# Substitutions in a minibinder against ribosomal RNA large subunit methyltransferase H

The target was ribosomal RNA large subunit methyltransferase H from Cyanobacteriota.

Target sequence: MLNPSRFRILAIGKVRKSWIQNGLEVYRKRLPGLSITEIRDGDIKKESRAIISSIKKDELLIALCEEGEKFTSMDFSHWLQNLGSSRIVFAIGGTNGLSQEVKTSADLCISLSALTFPHEMARLILAEQLYRAISIAKGSPYHRE

Starting binder sequence: QSPNESLFDFLSEEDQQEAAKALMKAEGQEEQFDALLELAKQHGLKDTFIEAEKELIEKNPEKLAKVLQ

The predicted pose of the binder on its target:
Amino acid sequence: MLNPSRFRILAIGKVRKSWIQNGLEVYRKRLPGLSITEIRDGDIKKESRAIISSIKKDELLIALCEEGEKFTSMDFSHWLQNLGSSRIVFAIGGTNGLSQEVKTSADLCISLSALTFPHEMARLILAEQLYRAISIAKGSPYHRE
Amino acid sequence: QSPNESLFDFLSEEDQQEAAKALMKAEGQEEQFDALLELAKQHGLKDTFIEAEKELIEKNPEKLAKVLQ
């Protein structure tokens, strides 16, 4: 069963745009148990160490990067459903992206979009895609809207 | 005036929310491109979108064909 408490998001930097903060709050309420942790932006080596050191032994690390694997919402939901009971950590870089060290350490790299958008939106898009993936798993009408 | 800008940088806050919803509603990344191109056209921002996504368009003949329509 796909449960939001299995997911945590590690994101570099702060969300400054209020509409993005408001959107995240909507999905945070819809995804009880999801955690979103902001890591202080800085030099990329410090960011990388903070991400990697926070990963627990039984967690899968998924890095968000533009060269990562691309999914439809259906494929993403099915892929998440097939990961068994593992806890999953999604890492999102700041303005400078994620280092090669983080990408190499990750169990998988995925891409949410090839399009250009403000980097703080990646958190919002990911939260929505996780909600959509759970809705698909339940057969909920949210995905069909 | 460096154009590292997304289409979003040229939209009002309300229109940014509309664009984000369209992007998230798309089933995959090809549909994301189509949705933002259409939204850009609706706001008179087609040329802005083309400049913002220049590298993606140049690498993808199918996307180039779509923006030339």
């Amino acid at each position: 069963m796909l449960n939001p408490s299995r997911f945590r998001i590690l994101a570099i930097g702060k969300v400054r745009k209020s509409w993005i903060q408001n959107g995240l709050e909507v999905y945070r309420k819809r995804l009880p148990g999801l955690s979103i942790t902001e890591i202080r932006d800085g030099d990329i080596k410090k960011e990388s160490r903070a991400i990697i050191s926070s990963i627990k032994k039984d967690e899968l690390l998924i890095a968000l990067c533009e060269e990562g694997e691309k999914f439809t919402s259906m494929d993403f939901s099915h892929w998440l459903q097939n990961l068994g009971s593992s806890r999953i950590v999604f890492a999102i870089g700041g303005t400078n992206g994620l280092s090669q060290e983080v990408k190499t350490s990750a169990d998988l790299c995925i891409s949410l979009s090839a399009l250009t958008f403000p980097h703080e939106m990646a958190r919002l898009i990911l939260a929505e895609q996780l909600y959509r993936a759970i809705s698909i798993a339940k057969g909920s009408p949210y995905h069909r809207e | 005036q460096s154009p590292n800008e997304s289409l979003f940088d040229f939209l009002s806050e309300e229109d940014q929310q509309e664009a984000a919803k369209a992007l998230m509603k798309a089933e995959g990344q090809e549909e994301q491109f189509d949705a933002l191109l259409e939204l850009a056209k609706q706001h008179g921002l087609k040329d802005t979108f083309i400049e913002a996504e220049k590298e993606l368009i140049e690498k993808n003949p199918e996307k180039l064909a779509k923006v030339l329509q």

All structures and binding outcomes below came from computational prediction, and none was measured experimentally.

1. The first variant had glutamate in place of Gln17, proline in place of Gln29 and asparagine in place of Glu53. On the target, Gln17 had touched Trp19, Gln29 had hydrogen-bonded to the Ser111 and Ala114 backbone, and Glu53 to Thr116. The combination was a predicted setback. Glu17 kept its contact, but Pro29 and Asn53 only grazed the target, probably because proline cannot donate hydrogen bonds and asparagine has less reach.

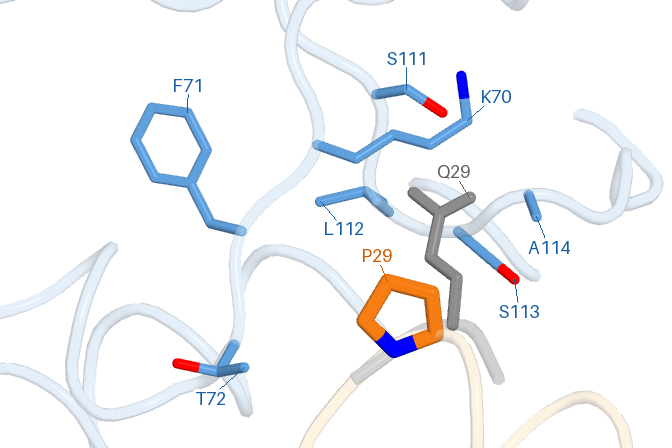
Proline in place of Gln29 near target Lys70 and Ser111 to Ala114, with the old side chain gray, the new one orange and target residues blue. The close-ups each come from a single predicted structure, whose polar contacts are dashed; the text counts only contacts that most of the models share.

2. Aspartate in place of Glu27 was paired with glutamate in place of Gln29. Glu27 had shared a backbone hydrogen bond with target Ser73, and Gln29 had lain along target Lys70, Leu112 and Ser113. The variant showed improved predicted binding and became the parent sequence. Asp27 hydrogen-bonded to both the backbone and side chain of Ser73, which may have outweighed Glu29 retaining only contact with target Ala114.

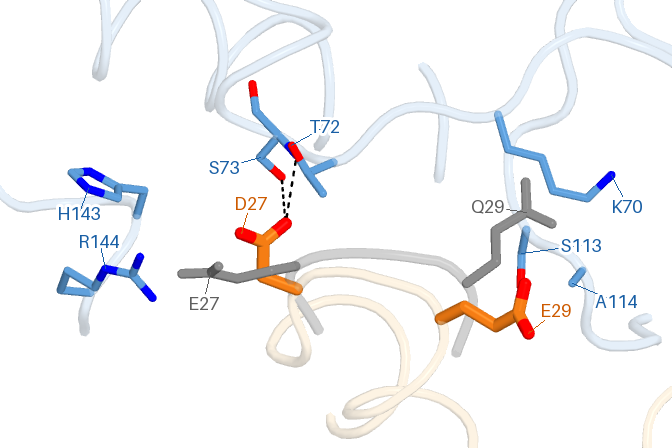
Aspartate in place of Glu27 and glutamate in place of Gln29, with target Lys70, Ser73, Ser113 and Ala114.

3. Lysine in place of Ser6 accompanied phenylalanine in place of Gln17. Ser6 had rested on target Thr116 and Phe117, and Gln17 on target Trp19. In predicted binding, the variant fell far below the parent sequence. No reliable pose emerged, so crowding by either larger side chain remained a conjecture.

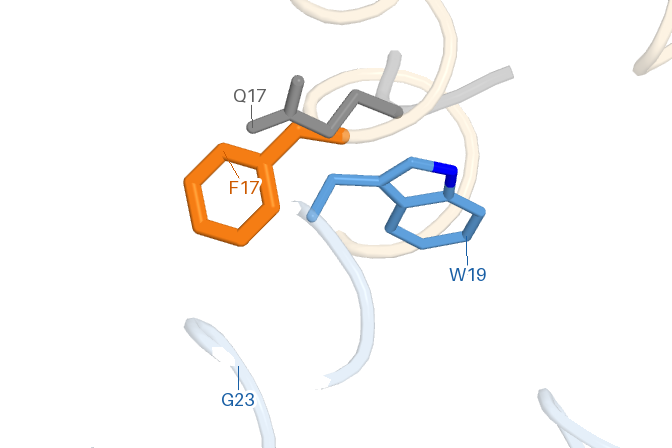
Phenylalanine in place of Gln17, with target Trp19 and Gly23.

4. This variant had lysine in place of Gln32, which had hydrogen-bonded to target Ser113, and methionine in place of Leu36, which had touched target Leu115. The pair was a likely improvement and was carried forward. Lys32 lay against Ser113 and Met36 against Leu115, while binder Glu29 gained a hydrogen bond to Ser113 and contact with target Lys70. The benefit may therefore have been indirect, through better seating of Glu29.

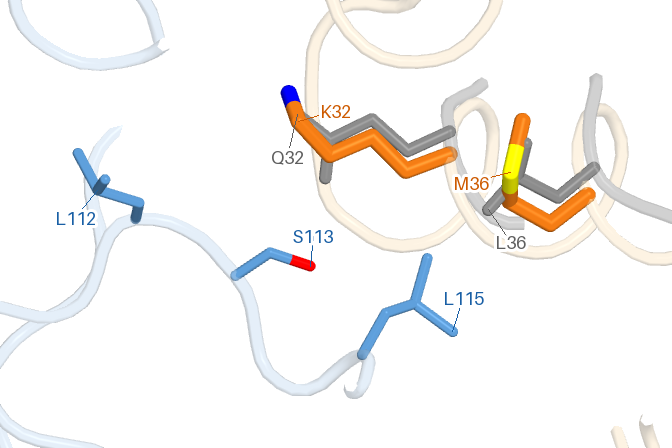
Lysine in place of Gln32 and methionine in place of Leu36, with target Leu112, Ser113 and Leu115.

5. Helix 1 received leucine in place of Glu13, glycine in place of Gln16 and histidine in place of Leu23. The first two had flanked target Trp19, and Leu23 had brushed target Leu115, Phe117, Met121 and Ile125. The variant showed greatly reduced predicted binding and could not be placed with confidence. Glycine may have loosened the helix, and polar histidine may have suited that hydrophobic patch poorly.

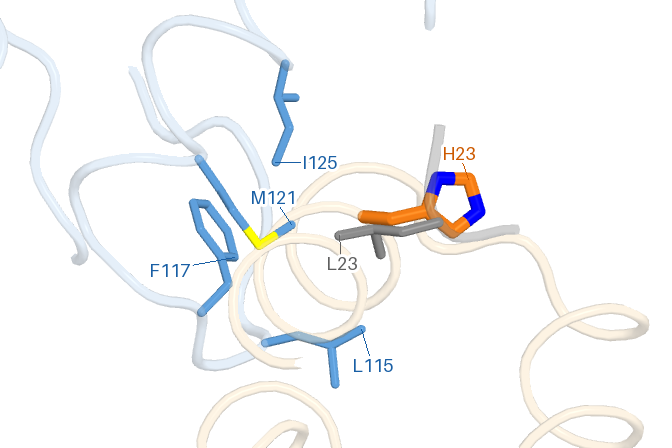
Histidine in place of Leu23, overlaid on the parent pose, with target Leu115, Phe117, Met121 and Ile125.

6. Asparagine in place of Gln1 and serine in place of Glu38, both without steady target contact, accompanied phenylalanine in place of Leu23, at the edge of the hydrophobic patch. The variant outperformed the parent sequence in predicted binding and replaced it. Phe23 nestled against target Leu115, Phe117, Met121 and Ile125. Binder Ala20 now reached Met121, and binder Leu56 took over from Met36 on Leu115. The ring probably filled space that leucine had left open, although it was not tested alone.

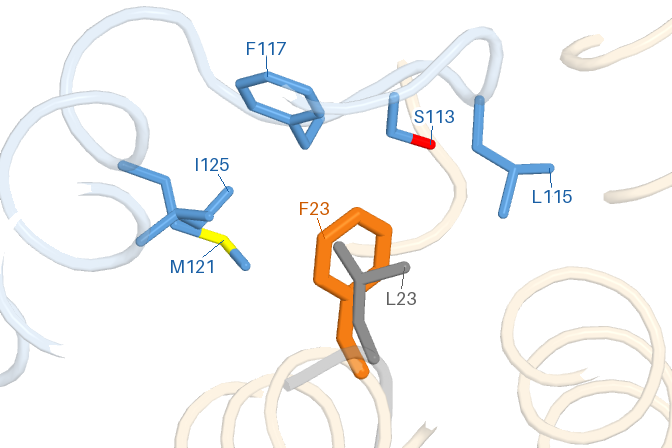
Phenylalanine in place of Leu23, with target Leu115, Phe117, Met121 and Ile125.

7. The substitutions were valine in place of Phe33, leucine in place of Ala52 and serine in place of Leu56. Phe33 and Ala52 had skimmed target Leu115 and Thr116, respectively, while Leu56 had covered target Ala114 and Leu115. Together they were a likely setback. Val33 met Leu115, but Leu52 remained peripheral and Ser56 only brushed Ala114. Losing the hydrophobic cover of Leu56 plausibly cost more than was gained elsewhere.

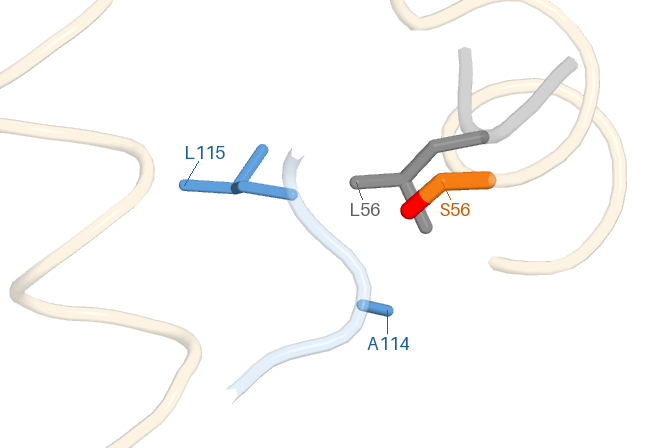
Serine in place of Leu56, with target Ala114 and Leu115.

8. This variant carried tyrosine in place of Gln17, tyrosine in place of Lys25 and leucine in place of Lys32. Gln17 had adjoined target Trp19, while Lys25 had grazed target Arg132, and Lys32 the target loop around Ser113. Predicted binding was sharply reduced, with no dependable pose. As in variant 3, an aromatic ring at position 17 may have fitted poorly, but the other substitutions could equally have been responsible.

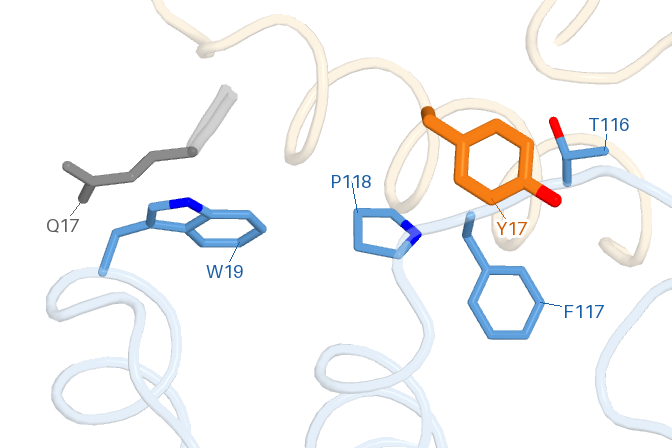
Tyrosine in place of Gln17, overlaid on the parent pose, with target Trp19 and Thr116 to Pro118.

9. Glycine in place of Ala20 was combined with leucine in place of Phe23. Ala20 had sat against target Trp19 and Met121, and Phe23 in the hydrophobic patch. The variant underperformed the parent sequence in predicted binding. Both smaller residues made only faint contact, and binder Leu56 lost target Leu115. This suggested that the patch needed filling, though glycine may also have weakened the helix.

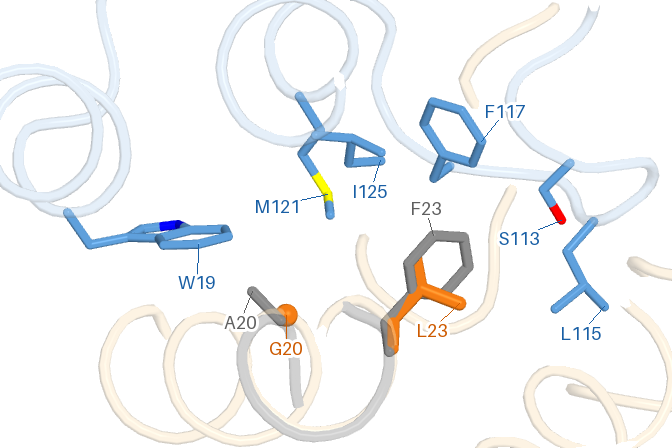
Glycine in place of Ala20 and leucine in place of Phe23, with target Trp19, Leu115, Phe117, Met121 and Ile125.

10. Aspartate in place of Leu7, glutamate in place of Gln16 and glutamate in place of Asp27 were introduced together. On the target, Leu7 had brushed Thr116, Gln16 had hydrogen-bonded to Trp19, and Asp27 to Ser73. The set was a large predicted setback. The pose shifted, with Asp7 hydrogen-bonding to Thr116, and Glu16 and Glu27 forming salt bridges with target Lys17 and Arg144, respectively. These apparently did not compensate for the lost bonds to Trp19 and Ser73.

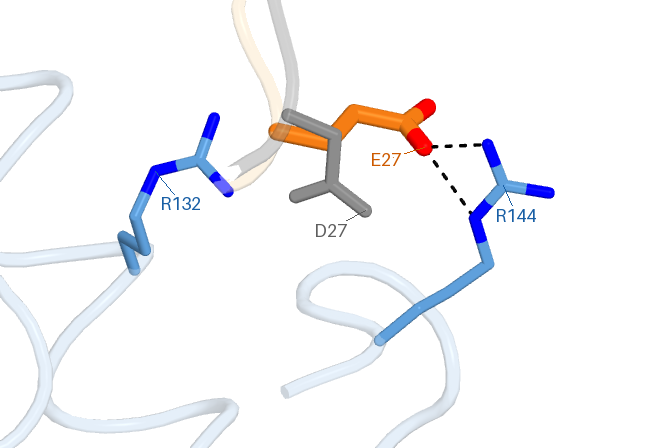
Glutamate in place of Asp27, with the parent binder overlaid on the new pose, near target Arg132 and Arg144.

11. Valine in place of Ala20 was paired with asparagine in place of Glu29. Ala20 had touched target Trp19 and Met121, while Glu29 had touched target Lys70 and hydrogen-bonded to target Ser113 and Ala114. The variant showed much weaker predicted binding. Val20 kept both neighbors, but Asn29 retained only the bond to the Ala114 backbone. Asparagine was probably too short, and branched valine may have been awkward in the helix.

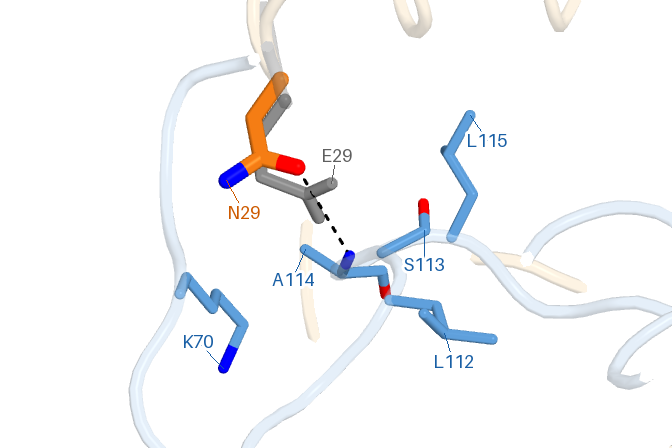
Asparagine in place of Glu29, with target Lys70 and Leu112 to Leu115.

12. This variant had tryptophan in place of Asp9, leucine in place of Asp27 and methionine in place of Glu29. Asp9 had grazed target Lys17, and the other two had hydrogen-bonded around target Ser73 and Ser113. Its predicted binding lagged far behind that of the parent sequence. The pose was unresolved, but nonpolar side chains at 27 and 29 presumably could not sustain those bonds.

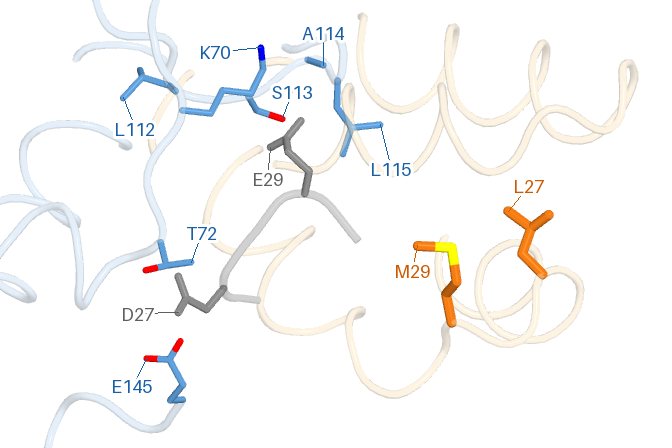
Leucine in place of Asp27 and methionine in place of Glu29, overlaid on the parent pose, with target Lys70, Thr72, Ser113 and Glu145.

13. Serine in place of Phe8 came with asparagine in place of Asp27 and leucine in place of Phe49. On the target, Phe8 had covered Phe117, Pro118 and Met121, Asp27 had bonded to Ser73 near the like-charged Glu145, and Phe49 had touched Leu115. The combination was likely a major setback, and it gave no credible pose. Removing both rings may have masked any relief of charge repulsion by asparagine.

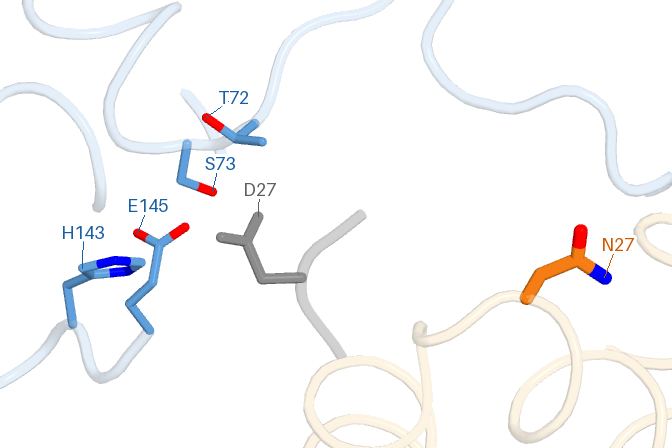
Asparagine in place of Asp27, overlaid on the parent pose, with target Thr72, Ser73, His143 and Glu145.

14. Phenylalanine in place of Leu7 was paired with proline in place of Lys25. The old residues had lightly touched target Thr116 and Arg132, respectively. The variant showed reduced predicted binding. Phe7 made a backbone hydrogen bond to Thr116, but binder Ala20, Phe23 and Met24 lost contact with target Met121, Phe117 and Arg132, respectively. Proline may have distorted the end of helix 1.

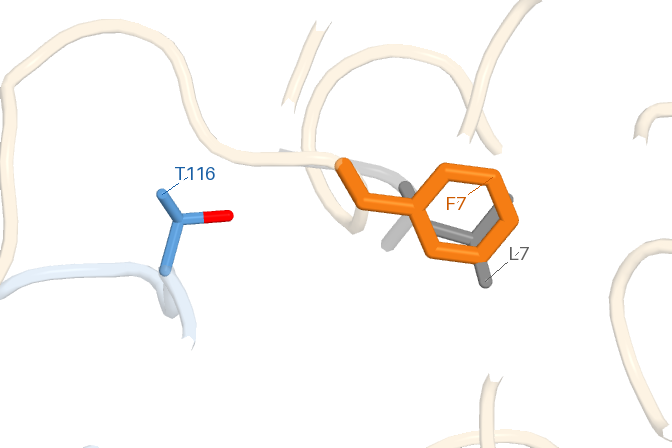
Phenylalanine in place of Leu7, with target Thr116.

15. The substitutions were aspartate in place of Gln16, methionine in place of Gln17 and leucine in place of Glu29. Both glutamines had contacted target Trp19, and Glu29 had bonded to target Ser113 and Ala114. The variant was predicted to bind far less well than the parent sequence. Its placement was uncertain, and disturbance of either polar site could have explained the result.

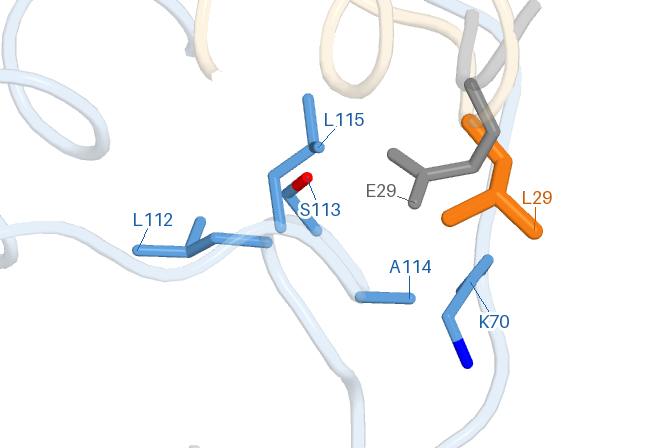
Leucine in place of Glu29, overlaid on the parent pose, with target Lys70 and Leu112 to Leu115.

16. Arginine in place of Glu13 accompanied tyrosine in place of Gln16. Both old residues had lain against target Trp19, with Glu13 hydrogen-bonding to target Ser18 and Gln16 to Trp19 itself. The pair was a severe predicted setback, and no trustworthy pose was found. Reversing a charge near target Lys17 and adding bulk beside Trp19 were both plausible causes.

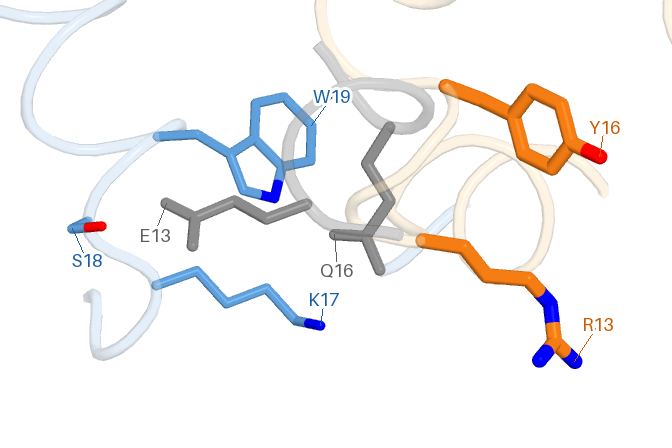
Arginine in place of Glu13 and tyrosine in place of Gln16, overlaid on the parent pose, with target Lys17, Ser18 and Trp19.

17. This variant had tryptophan in place of Gln16, glutamate in place of Asp27 and lysine in place of Leu56. On the target, these positions had engaged Trp19, Ser73 and the Ala114–Leu115 pair, respectively. It showed greatly reduced predicted binding, without a settled pose. Because the starting binder had accommodated Glu27, the bulky tryptophan or the charge beside Leu115 seemed the likelier cause.

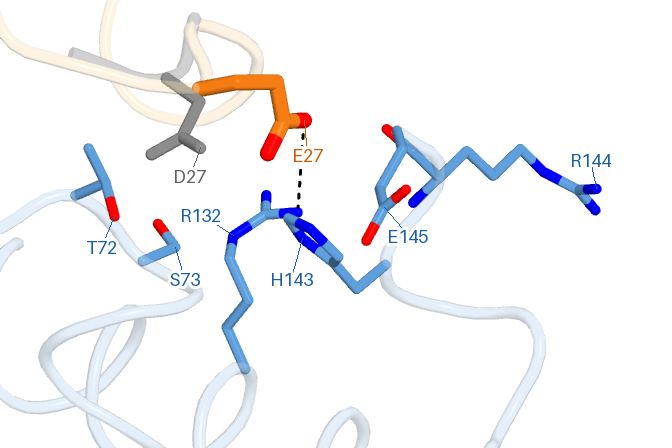
Glutamate in place of Asp27, with target Ser73, Arg132 and His143 to Glu145.

18. Aspartate in place of Asn4 and glutamine in place of Asp9, positions with little or no target contact, accompanied phenylalanine in place of Glu29, which had bonded to target Ser113 and Ala114. Predicted binding fell well short of the parent sequence. Phe29 lay along target Lys70 and Leu112 to Ala114 without hydrogen bonding, and binder Asp27 lost its bond to the target Ser73 backbone. Nonpolar contact apparently could not replace these polar interactions.

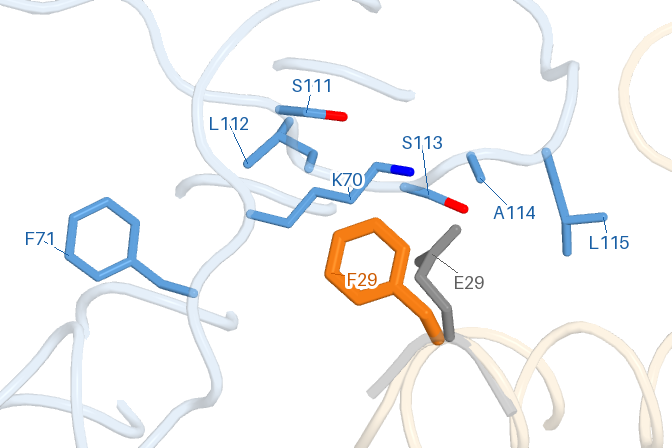
Phenylalanine in place of Glu29, with target Lys70, Phe71 and Ser111 to Leu115.

The best design was variant 6, which was predicted to bind far better than the starting binder, with a confidently modelled interface. It combined Asp27 and Glu29 from variant 2 and Lys32 and Met36 from variant 4 with Asn1, Phe23 and Ser38.

Final binder sequence: NSPNESLFDFLSEEDQQEAAKAFMKADGEEEKFDAMLSLAKQHGLKDTFIEAEKELIEKNPEKLAKVLQ

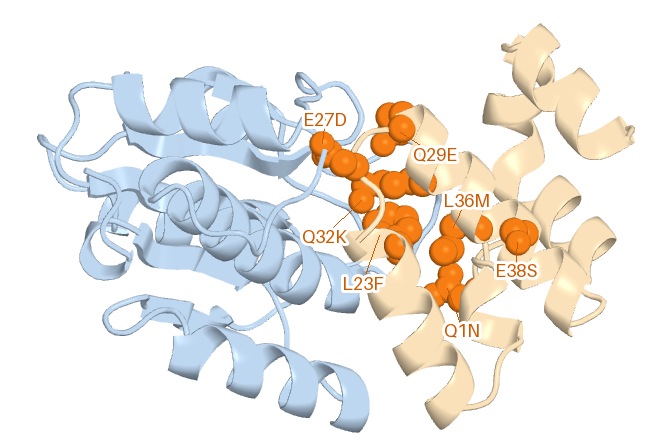
The final complex, with the target pale blue, the binder pale orange and side chains that differ from the start shown as orange spheres.

The predictions favored a well-filled hydrophobic center with polar edges, although no substitution was tested alone. Binder Phe23 filled the patch formed by target Leu115, Phe117, Met121 and Ile125. Around it, binder Phe8, Met24, Phe49 and Leu56 supplied large nonpolar side chains, and position 20 did best as alanine. At the edges, binder Asp27 hydrogen-bonded to target Ser73, Glu29 to target Ser113 and Ala114, and Glu53 to target Thr116, while binder Glu13, Gln16 and Gln17 flanked target Trp19.

The predictions disfavored variants with aromatic residues at binder positions 16 or 17, nonpolar residues at 27 or 29, shorter side chains at 29 or 53, small or polar residues at 8 or 56, and glycine or proline in helix 1. New salt bridges did not appear worth a shift away from this pose.